# Shaping a nanobody against a Vagococcus acetyltransferase

Our target was the [ribosomal protein bS18]-alanine N-acetyltransferase of Vagococcus. The site lay mostly along its β-strands, where exposed backbone ran between charged side chains and hydrophobic patches.

Here is the target: MIKHKEEYGKEELAQRLWQISQASFDYGSPWNVDQFLADINNPVSHYVLVEKVEKVIGYVVFHQVLDEAEVINIAVLPEFKGKKVAQELLEYGLKEIGENVQQVFLEVRETNDSAKGLYLKVGFEEIGRRKAYYHHPEEDGLVMRWQTN

And here is the starting nanobody: QVQLVESGGGLVQAGGSLRLACIASGRTLSTYSMAWFRQAPGKEREFVAAINWILGTTYYGESVKGRFTISRDNAKNTVYLQMNRLKPEDTAVYFCAASNRISGLVLNPLFIDFWGQGTQVTVSS

Computed backbone of the complex, before any changes:
């Protein structure tokens, strides 16, 4: 079931998103709980959440200014990976934000073939690269763009 | 660590022109979106112009559109603001700004990673 950040207590949601992020990434969450809380309170942030059995299991975060946005953070609990949850989050999120934006951008590790495959499938295209953008390990970042029709 | 240094400010009569420059040290600007903001006495810091790094798209505040032009020279690690047909209401401290953001999010000061110290522009009537 798709949900939005306004349906939750902010501190409770920040903690839950951190738990999902912590479990989802190999080296743990890129954001701490306070960073999630600050971003939840940011009016430029748009959250799309998936809930199963009254618990959030995955999320995507967009930052929007004017007619452009970026995908900033996306994660799904490991036990729900491979079930198209991330694809559904992105497709729903892009349709929703696409009412007000013309372009959406993101960055991804050069070697993350799974994420790149997902982004290509939902309509992103590669448009550029940042040398040595990621660390631990060091790796180039690819820039991808989605456009409204 | 990135340091941004503005230059080219000064006193100019209404209708005149100035060209501001912002030179970065410590890191290349080629993969940074760049912006100019300004702050007049007693007012909030206001977006003026931006250029994104990936596509070279330019953005302008409504009050300067058609009069100001942002550009960049990656070989000189420099961004410029050409200000034409200056008005007294353009009087402000002008700040150079840099962001890792890919798009026009740089228009929002929340997404600025580095700020310059500012250069004064004064337009006399």
């Amino acid at each position: 079931m798709i949900k939005h950040k306004e349906e939750y207590g902010k501190e409770e949601l920040a903690q839950r998103l951190w738990q999902i992020s912590q479990a989802s990434f190999d080296y743990g969450s890129p954001w701490n709980v306070d960073q999630f809380l600050a971003d939840i309170n940011n009016p430029v942030s748009h959250y799309v959440l998936v809930e199963k059995v009254e618990k959030v299991i995955g999320y995507v975060v967009f930052h929007q200014v004017l007619d452009e946005a970026e995908v900033i953070n996306i994660a799904v609990l490991p036990e729900f990976k491979g079930k198209k949850v991330a694809q559904e989050l992105l497709e729903y999120g892009l349709k929703e934000i696409g009412e007000n934006v013309q372009q959406v951008f993101l960055e991804v590790r050069e070697t993350n073939d799974s994420a790149k495959g997902l982004y290509l499938k939902v309509g992103f295209e590669e448009i550029g690269r940042r040398k040595a953008y990621y660390h631990h390990p060091e790796e180039d970042g690819l820039v991808m763009r989605w456009q409204t029709n | 660590q990135v340091q941004l240094v503005e230059s080219g400010g000064g006193l100019v009569q209404a209708g005149g022109s100035l060209r501001l420059a912002c030179i970065a040290s410590g890191r290349t600007l080629s993969t940074y979106s760049m912006a100019w903001f300004r702050q007049a006495p007693g007012k909030e810091r206001e977006f003026v112009a931006a250029i994104n790094w990936i596509l070279g798209t330019t953005y302008y505040g409504e009050s300067v559109k058609g009069r100001f032009t942002i550009s960049r020279d990656n070989a000189k690690n420099t961004v410029y603001l050409q200000m034409n047909r200056l008005k007294p209401e353009d009087t402000a401290v002008y700040f150079c700004a840099a962001s890792n953001r890919i798009s026009g999010l740089v228009l929002n000061p929340l997404f600025i990673d580095f700020w310059g110290q500012g250069t004064q522009v004064t337009v006399s009537s």

I'll number each chain sequentially, without an antibody scheme. All structures and binding effects here were model predictions, so experiments might show something different.

At the start, the binder's CDR3 hydrogen-bonded to target E68 and E70, with hydrophobic side chains reaching target V65 and F105. CDR1 and CDR2 met target R130. Each variant was built on the best design so far, which I'll call the parent sequence.

## Y59→W + F111→I

Binder Y59 hydrogen-bonded to target E68, while binder F111 rested against target V44, H63 and V65. Swapping in tryptophan and isoleucine rendered the binder far less potent than the parent sequence, by prediction. No reliable pose emerged, so I could only suspect the lost hydroxyl, the lost phenyl ring, or both.

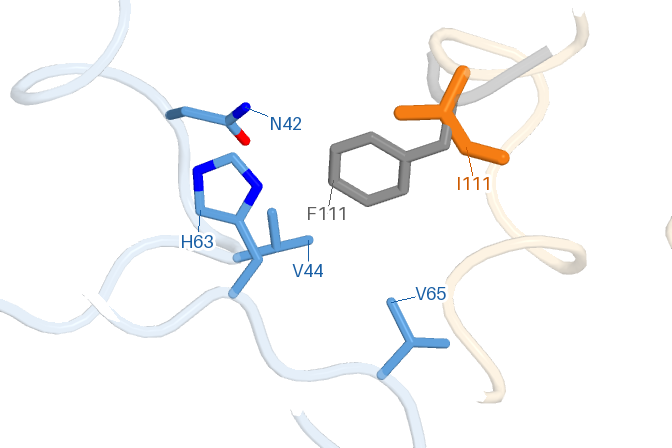
Binder F111→I near target N42, V44, H63 and V65, with the old side chain gray, the new one orange and target residues blue. Only one of the repeated predictions is pictured each time, with dashes for its possible hydrogen bonds; the text follows the consensus of the predictions, so the two can differ.

## T31→N + I102→L

Binder T31 made a backbone hydrogen bond to target R130. Binder I102 made one to target E70 and nestled among target F105, L106, E107 and V143. I'd call this pair a predicted loser for binding.

The asparagine kept threonine's contacts, but the leucine no longer reached target L106. Moving a methyl branch may have loosened the fit, though so small a contact change explained little.

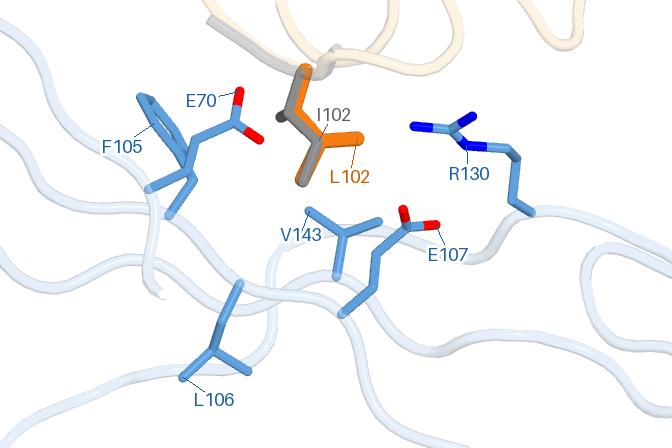
Binder I102→L among target E70, F105, L106, E107 and V143.

## I54→L + L55→G + N100→E

Binder I54 touched target I127, binder L55 touched target F105, and binder N100 had a backbone hydrogen bond to target R130. With these swaps in place, predicted binding was far weaker than for the parent sequence.

The complex could not be modelled with confidence. Glycine removed a hydrophobic side chain and may have loosened CDR2, but either companion swap could have contributed.

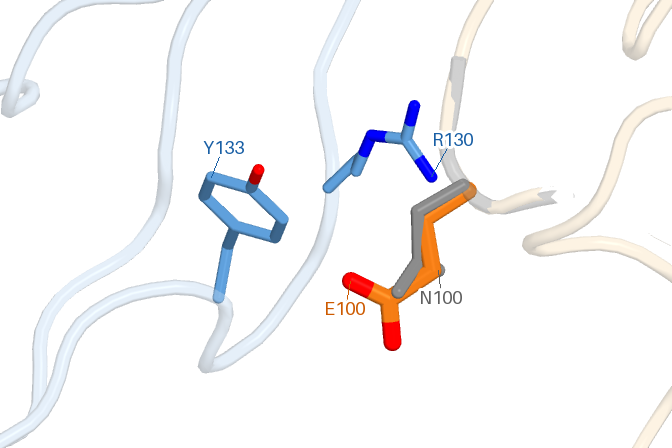
Binder N100→E beside target R130 and Y133, with the variant laid onto the parent sequence's pose.

## T31→Q + W53→D + G104→A

Binder T31 and W53 both leaned on target R130, the tryptophan also reaching target V143. Binder G104 offered target E68 only a backbone hydrogen bond. When these swaps were made, the binder was predicted to bind better, and this became the parent sequence.

Binder D53 now formed a salt bridge with target R130, and binder Q31 kept the earlier contacts. Binder A104 preserved the backbone bond while adding packing against target V65 and E68. Elsewhere, binder I54 picked up target V143, and binder R101 paired with target E107. Charge pairing and a well-placed methyl were plausible reasons, though no swap was tested alone.

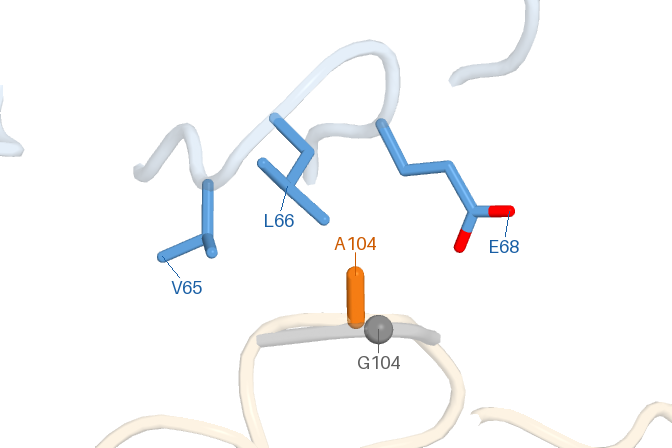
Binder G104→A beside target V65, L66 and E68.

## S33→Y + L55→Q + N100→R

Binder S33 only grazed target R130, binder L55 lay against target I127, and binder N100 contacted target R130 and Y133. These swaps modified all three CDRs, and predicted affinity fell.

The tyrosine still hardly reached the target, the glutamine lay against target F105 and I127, and the arginine lost target Y133. Binder R101 also lost its salt bridge to target E107. A polar amide may have suited that hydrophobic patch less well than leucine.

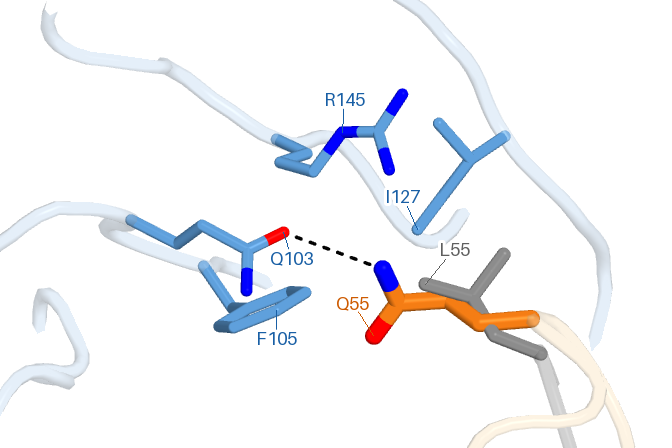
Binder L55→Q near target Q103, F105, I127 and R145.

## L55→I + Y59→F

Binder L55 touched target I127, and binder Y59 hydrogen-bonded to target E68. Exchanging them for close chemical relatives left the binder far less potent, as modelled, than the parent sequence.

There was no trustworthy pose to inspect. Phenylalanine, like tryptophan earlier, lacked tyrosine's hydroxyl, which suggested that this group mattered, although both swaps had company.

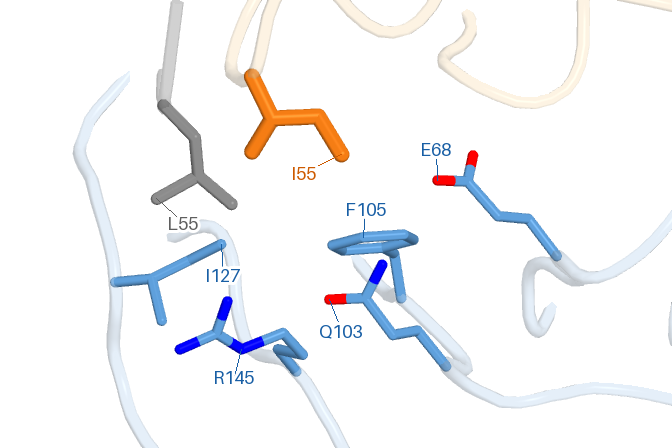
Binder L55→I near target F105, I127 and R145.

## N100→T + A104→P

Binder N100 and A104 made backbone hydrogen bonds to target R130 and E68, respectively. I'd call this pair a heavy loser in predicted binding.

The binder's placement was uncertain. Proline has no backbone amide hydrogen and restricts the chain's shape, so it may have disrupted the pairing with target E68.

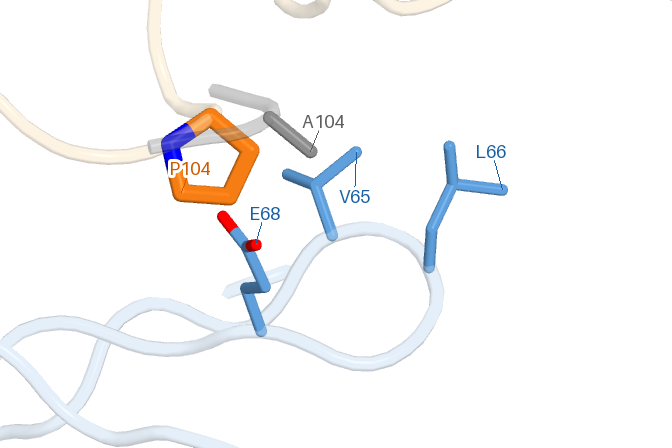
Binder A104→P beside target V65, L66 and E68.

## D53→Y + S103→A + L107→V

Binder D53 paired with target R130, binder S103 hydrogen-bonded to target E70 through both backbone and side chain, and binder L107 brushed target L66. With these swaps in place, computed binding was weaker than for the parent sequence.

The tyrosine lay on target R130 and bonded to the backbone of target R129, but the salt bridge was gone. The alanine kept the backbone bond without the hydroxyl's, and the valine met target V65 and L66. The added contacts apparently did not repay the polar losses.

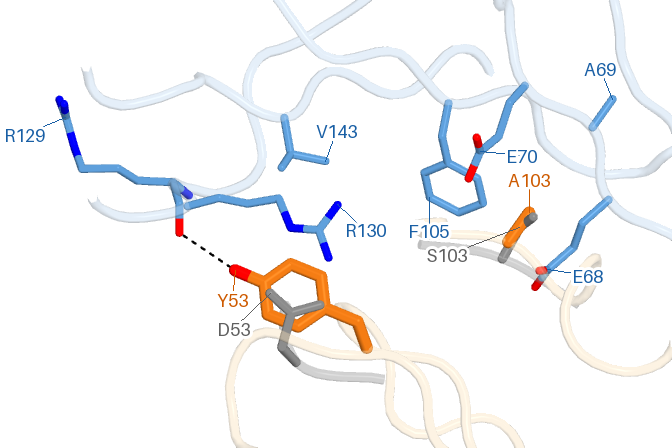
Binder S103→A and D53→Y with target E68, E70, F105, R129 and R130.

## R101→G + L105→F + F111→W

Binder R101 formed salt bridges with target E70 and E107. Binder L105 sat among target H63, Q64, V65 and E70, and binder F111 covered target V44 and H63. Once these swaps were made, the binder was expected to bind far worse.

No dependable structure resulted. Glycine gave up the positive charge, and the two larger side chains may have crowded target H63.

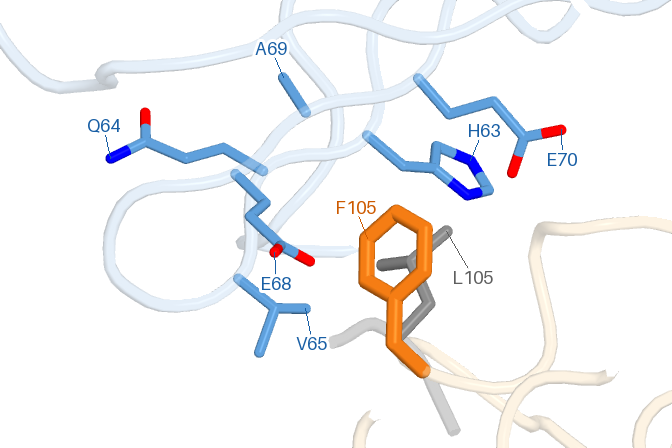
Binder L105→F among target H63, Q64, V65 and E70.

## N100→K + L110→M

Binder N100 had its backbone bond to target R130 and rested on target Y133, while binder L110 scarcely reached target N42. Through these swaps CDR3 was modified, and predicted affinity rose. This became the parent sequence.

The lysine kept asparagine's contacts, and the methionine settled against target N42 and V44, although binder R101 lost its salt bridge to target E107. Methionine's flexible reach may have extended the interface, but I could not separate its effect from lysine's.

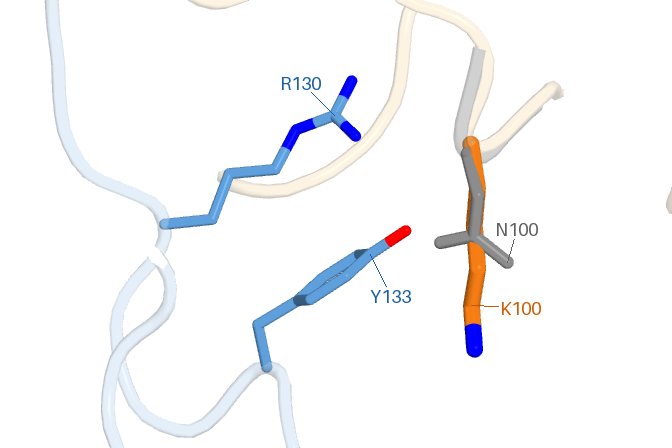
Binder N100→K beside target R130 and Y133.

## R101→Q + L105→D

Binder R101 now paired with target E70 and hydrogen-bonded to target H63, while binder L105 lay against both, along with target Q64 and V65. Glutamine and aspartate rendered the binder far less potent than the parent sequence in the predictions.

The pose was unresolved. Removing a positive charge and adding a negative one beside target E70 probably turned attraction into repulsion.

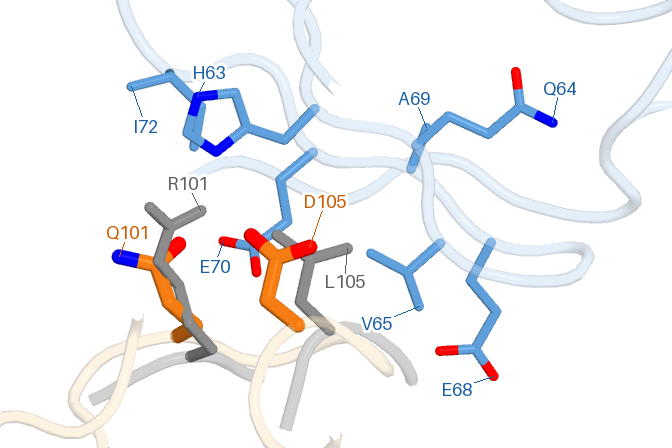
Binder L105→D and R101→Q near target H63, V65, E68 and E70.

## R101→Y + L105→F

Here the same binder residues, both contacting target H63 and E70, became aromatic. I'd call the pair a predicted loser by a wide margin.

The tyrosine bonded to target H63 and touched target I72, and the phenylalanine kept target H63, Q64 and V65. Neither contacted target E70, and binder S103 lost its side-chain bond there too. Letting go of that glutamate was the likely cost.

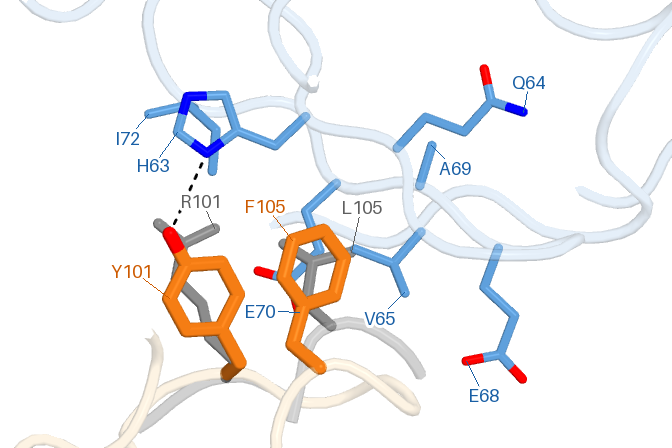
Binder L105→F and R101→Y near target H63, V65, E70 and I72.

## K100→F + A104→W

Binder K100 contacted target R130 and Y133, and binder A104 lay against target E68. With aromatics at both positions, modelled binding was far weaker than for the parent sequence.

No convincing complex emerged. I suspected that tryptophan was too bulky for a spot where the binder's backbone approached the target so closely.

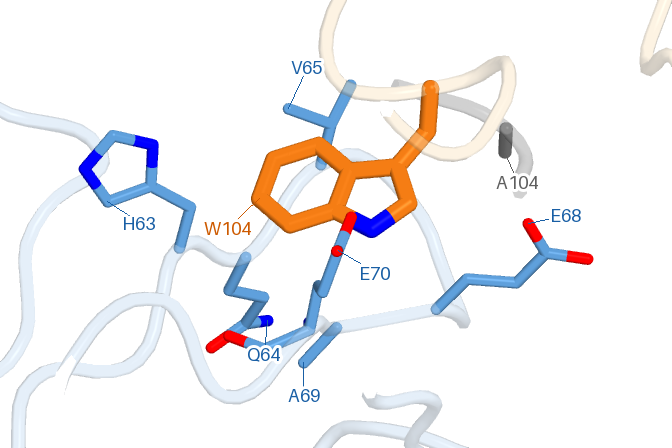
Binder A104→W near target H63, V65, E68 and E70.

## I102→E + L107→V

Binder I102 nestled among target F105, E107 and V143, while binder L107 skimmed target V65 and L66. When these swaps were made, the binder was predicted to bind far worse.

The glutamate gained a salt bridge to target R130 but lost contact with target E107, and binder S103 lost its backbone bond to target E70. The valine stayed peripheral. A salt bridge apparently could not pay for putting charge into a largely hydrophobic spot.

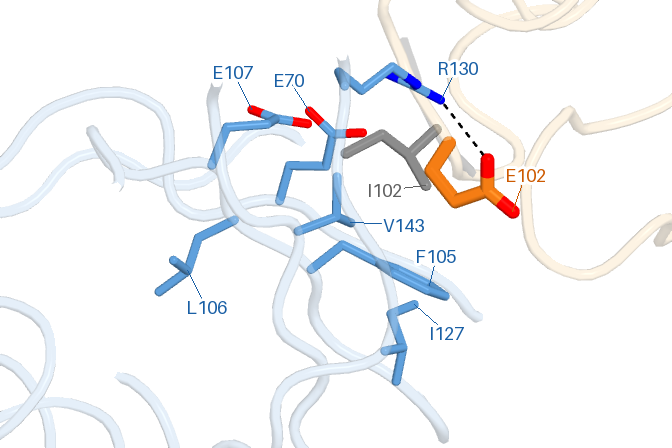
Binder I102→E among target E70, F105, E107, R130 and V143.

## I102→Y + L105→I + F111→L

Binder I102 occupied the patch around target F105, while binder L105 and F111 flanked target H63. These swaps reshaped CDR3's hydrophobic face, and computed affinity fell steeply.

The tyrosine added a backbone bond to target E107 and reached target I127. However, the isoleucine lost target Q64 and E70, and the leucine lost target V44. Shape seemed to matter here as well as hydrophobicity.

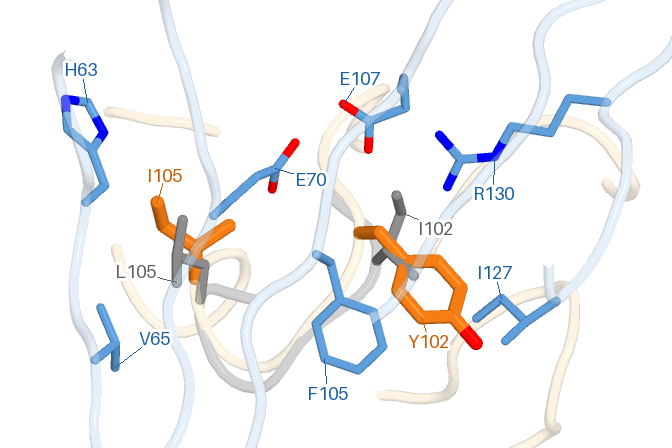
Binder I102→Y and L105→I with target H63, V65, E70, F105 and I127.

## Q31→D + K100→D + A104→G

Binder Q31 hydrogen-bonded to target R130 and the backbone of target K131. Binder K100 contacted target R130 and Y133, and binder A104 touched target E68. I'd call this set a large predicted loss for binding.

Without a credible pose, contacts could not explain it. The starting design had tolerated this glycine, so I suspected the aspartates, despite the basic target residues nearby.

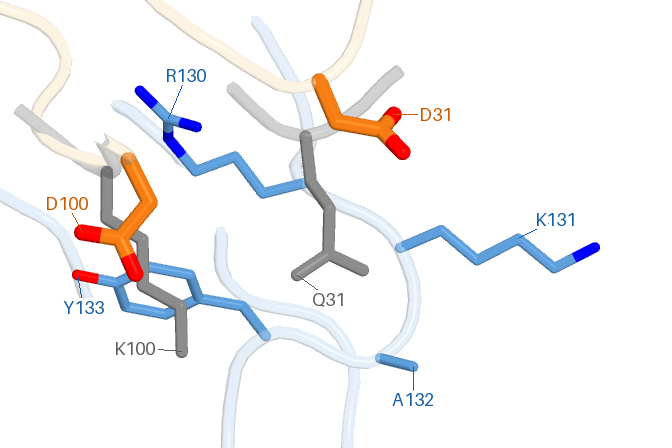
Binder K100→D and Q31→D near target R130, K131, A132 and Y133.

## What this target wanted from a binder

The best design came from the N100→K + L110→M variant, which also carried T31→Q + W53→D + G104→A. It was predicted to bind far better than the start, with a confidently modelled interface.

Here is its sequence: QVQLVESGGGLVQAGGSLRLACIASGRTLSQYSMAWFRQAPGKEREFVAAINDILGTTYYGESVKGRFTISRDNAKNTVYLQMNRLKPEDTAVYFCAASKRISALVLNPMFIDFWGQGTQVTVSS

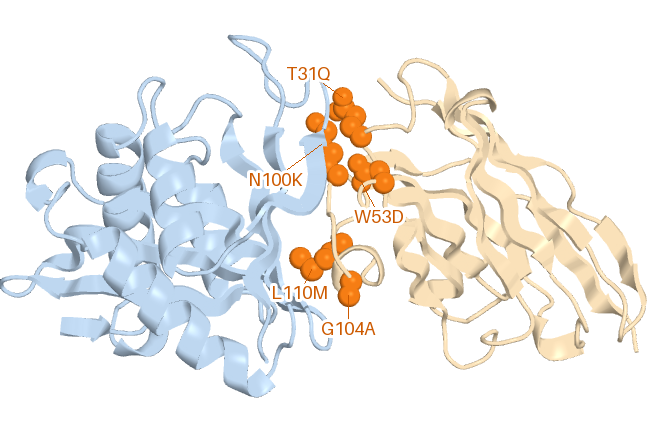
The whole final complex, with the target pale blue, the binder pale orange and side chains that differ from the start as orange spheres.

Because swaps always came in groups, my advice for individual positions is inference. The predictions favored an interface carried by binder residues 101 to 105, with backbone hydrogen bonds to target E68 and E70. That meant arginine at 101 and serine at 103 for target E70, isoleucine at 102 against target F105 and V143, a small alanine at 104, and leucine at 105 against target H63 and V65.

Around this core, they favored binder Q31, D53 and K100 at target R130, and the hydroxyl-bearing binder Y59 at target E68. Hydrophobic side chains completed the edges, with binder I54 and L55 on target I127, and binder M110 and F111 on target V44.

They disfavored variants with acids at binder positions 100, 102 or 105, proline or bulk at 104, or no arginine at 101. Even conservative swaps at binder positions 55, 59, 102 and 105 appeared only in variants predicted to bind worse.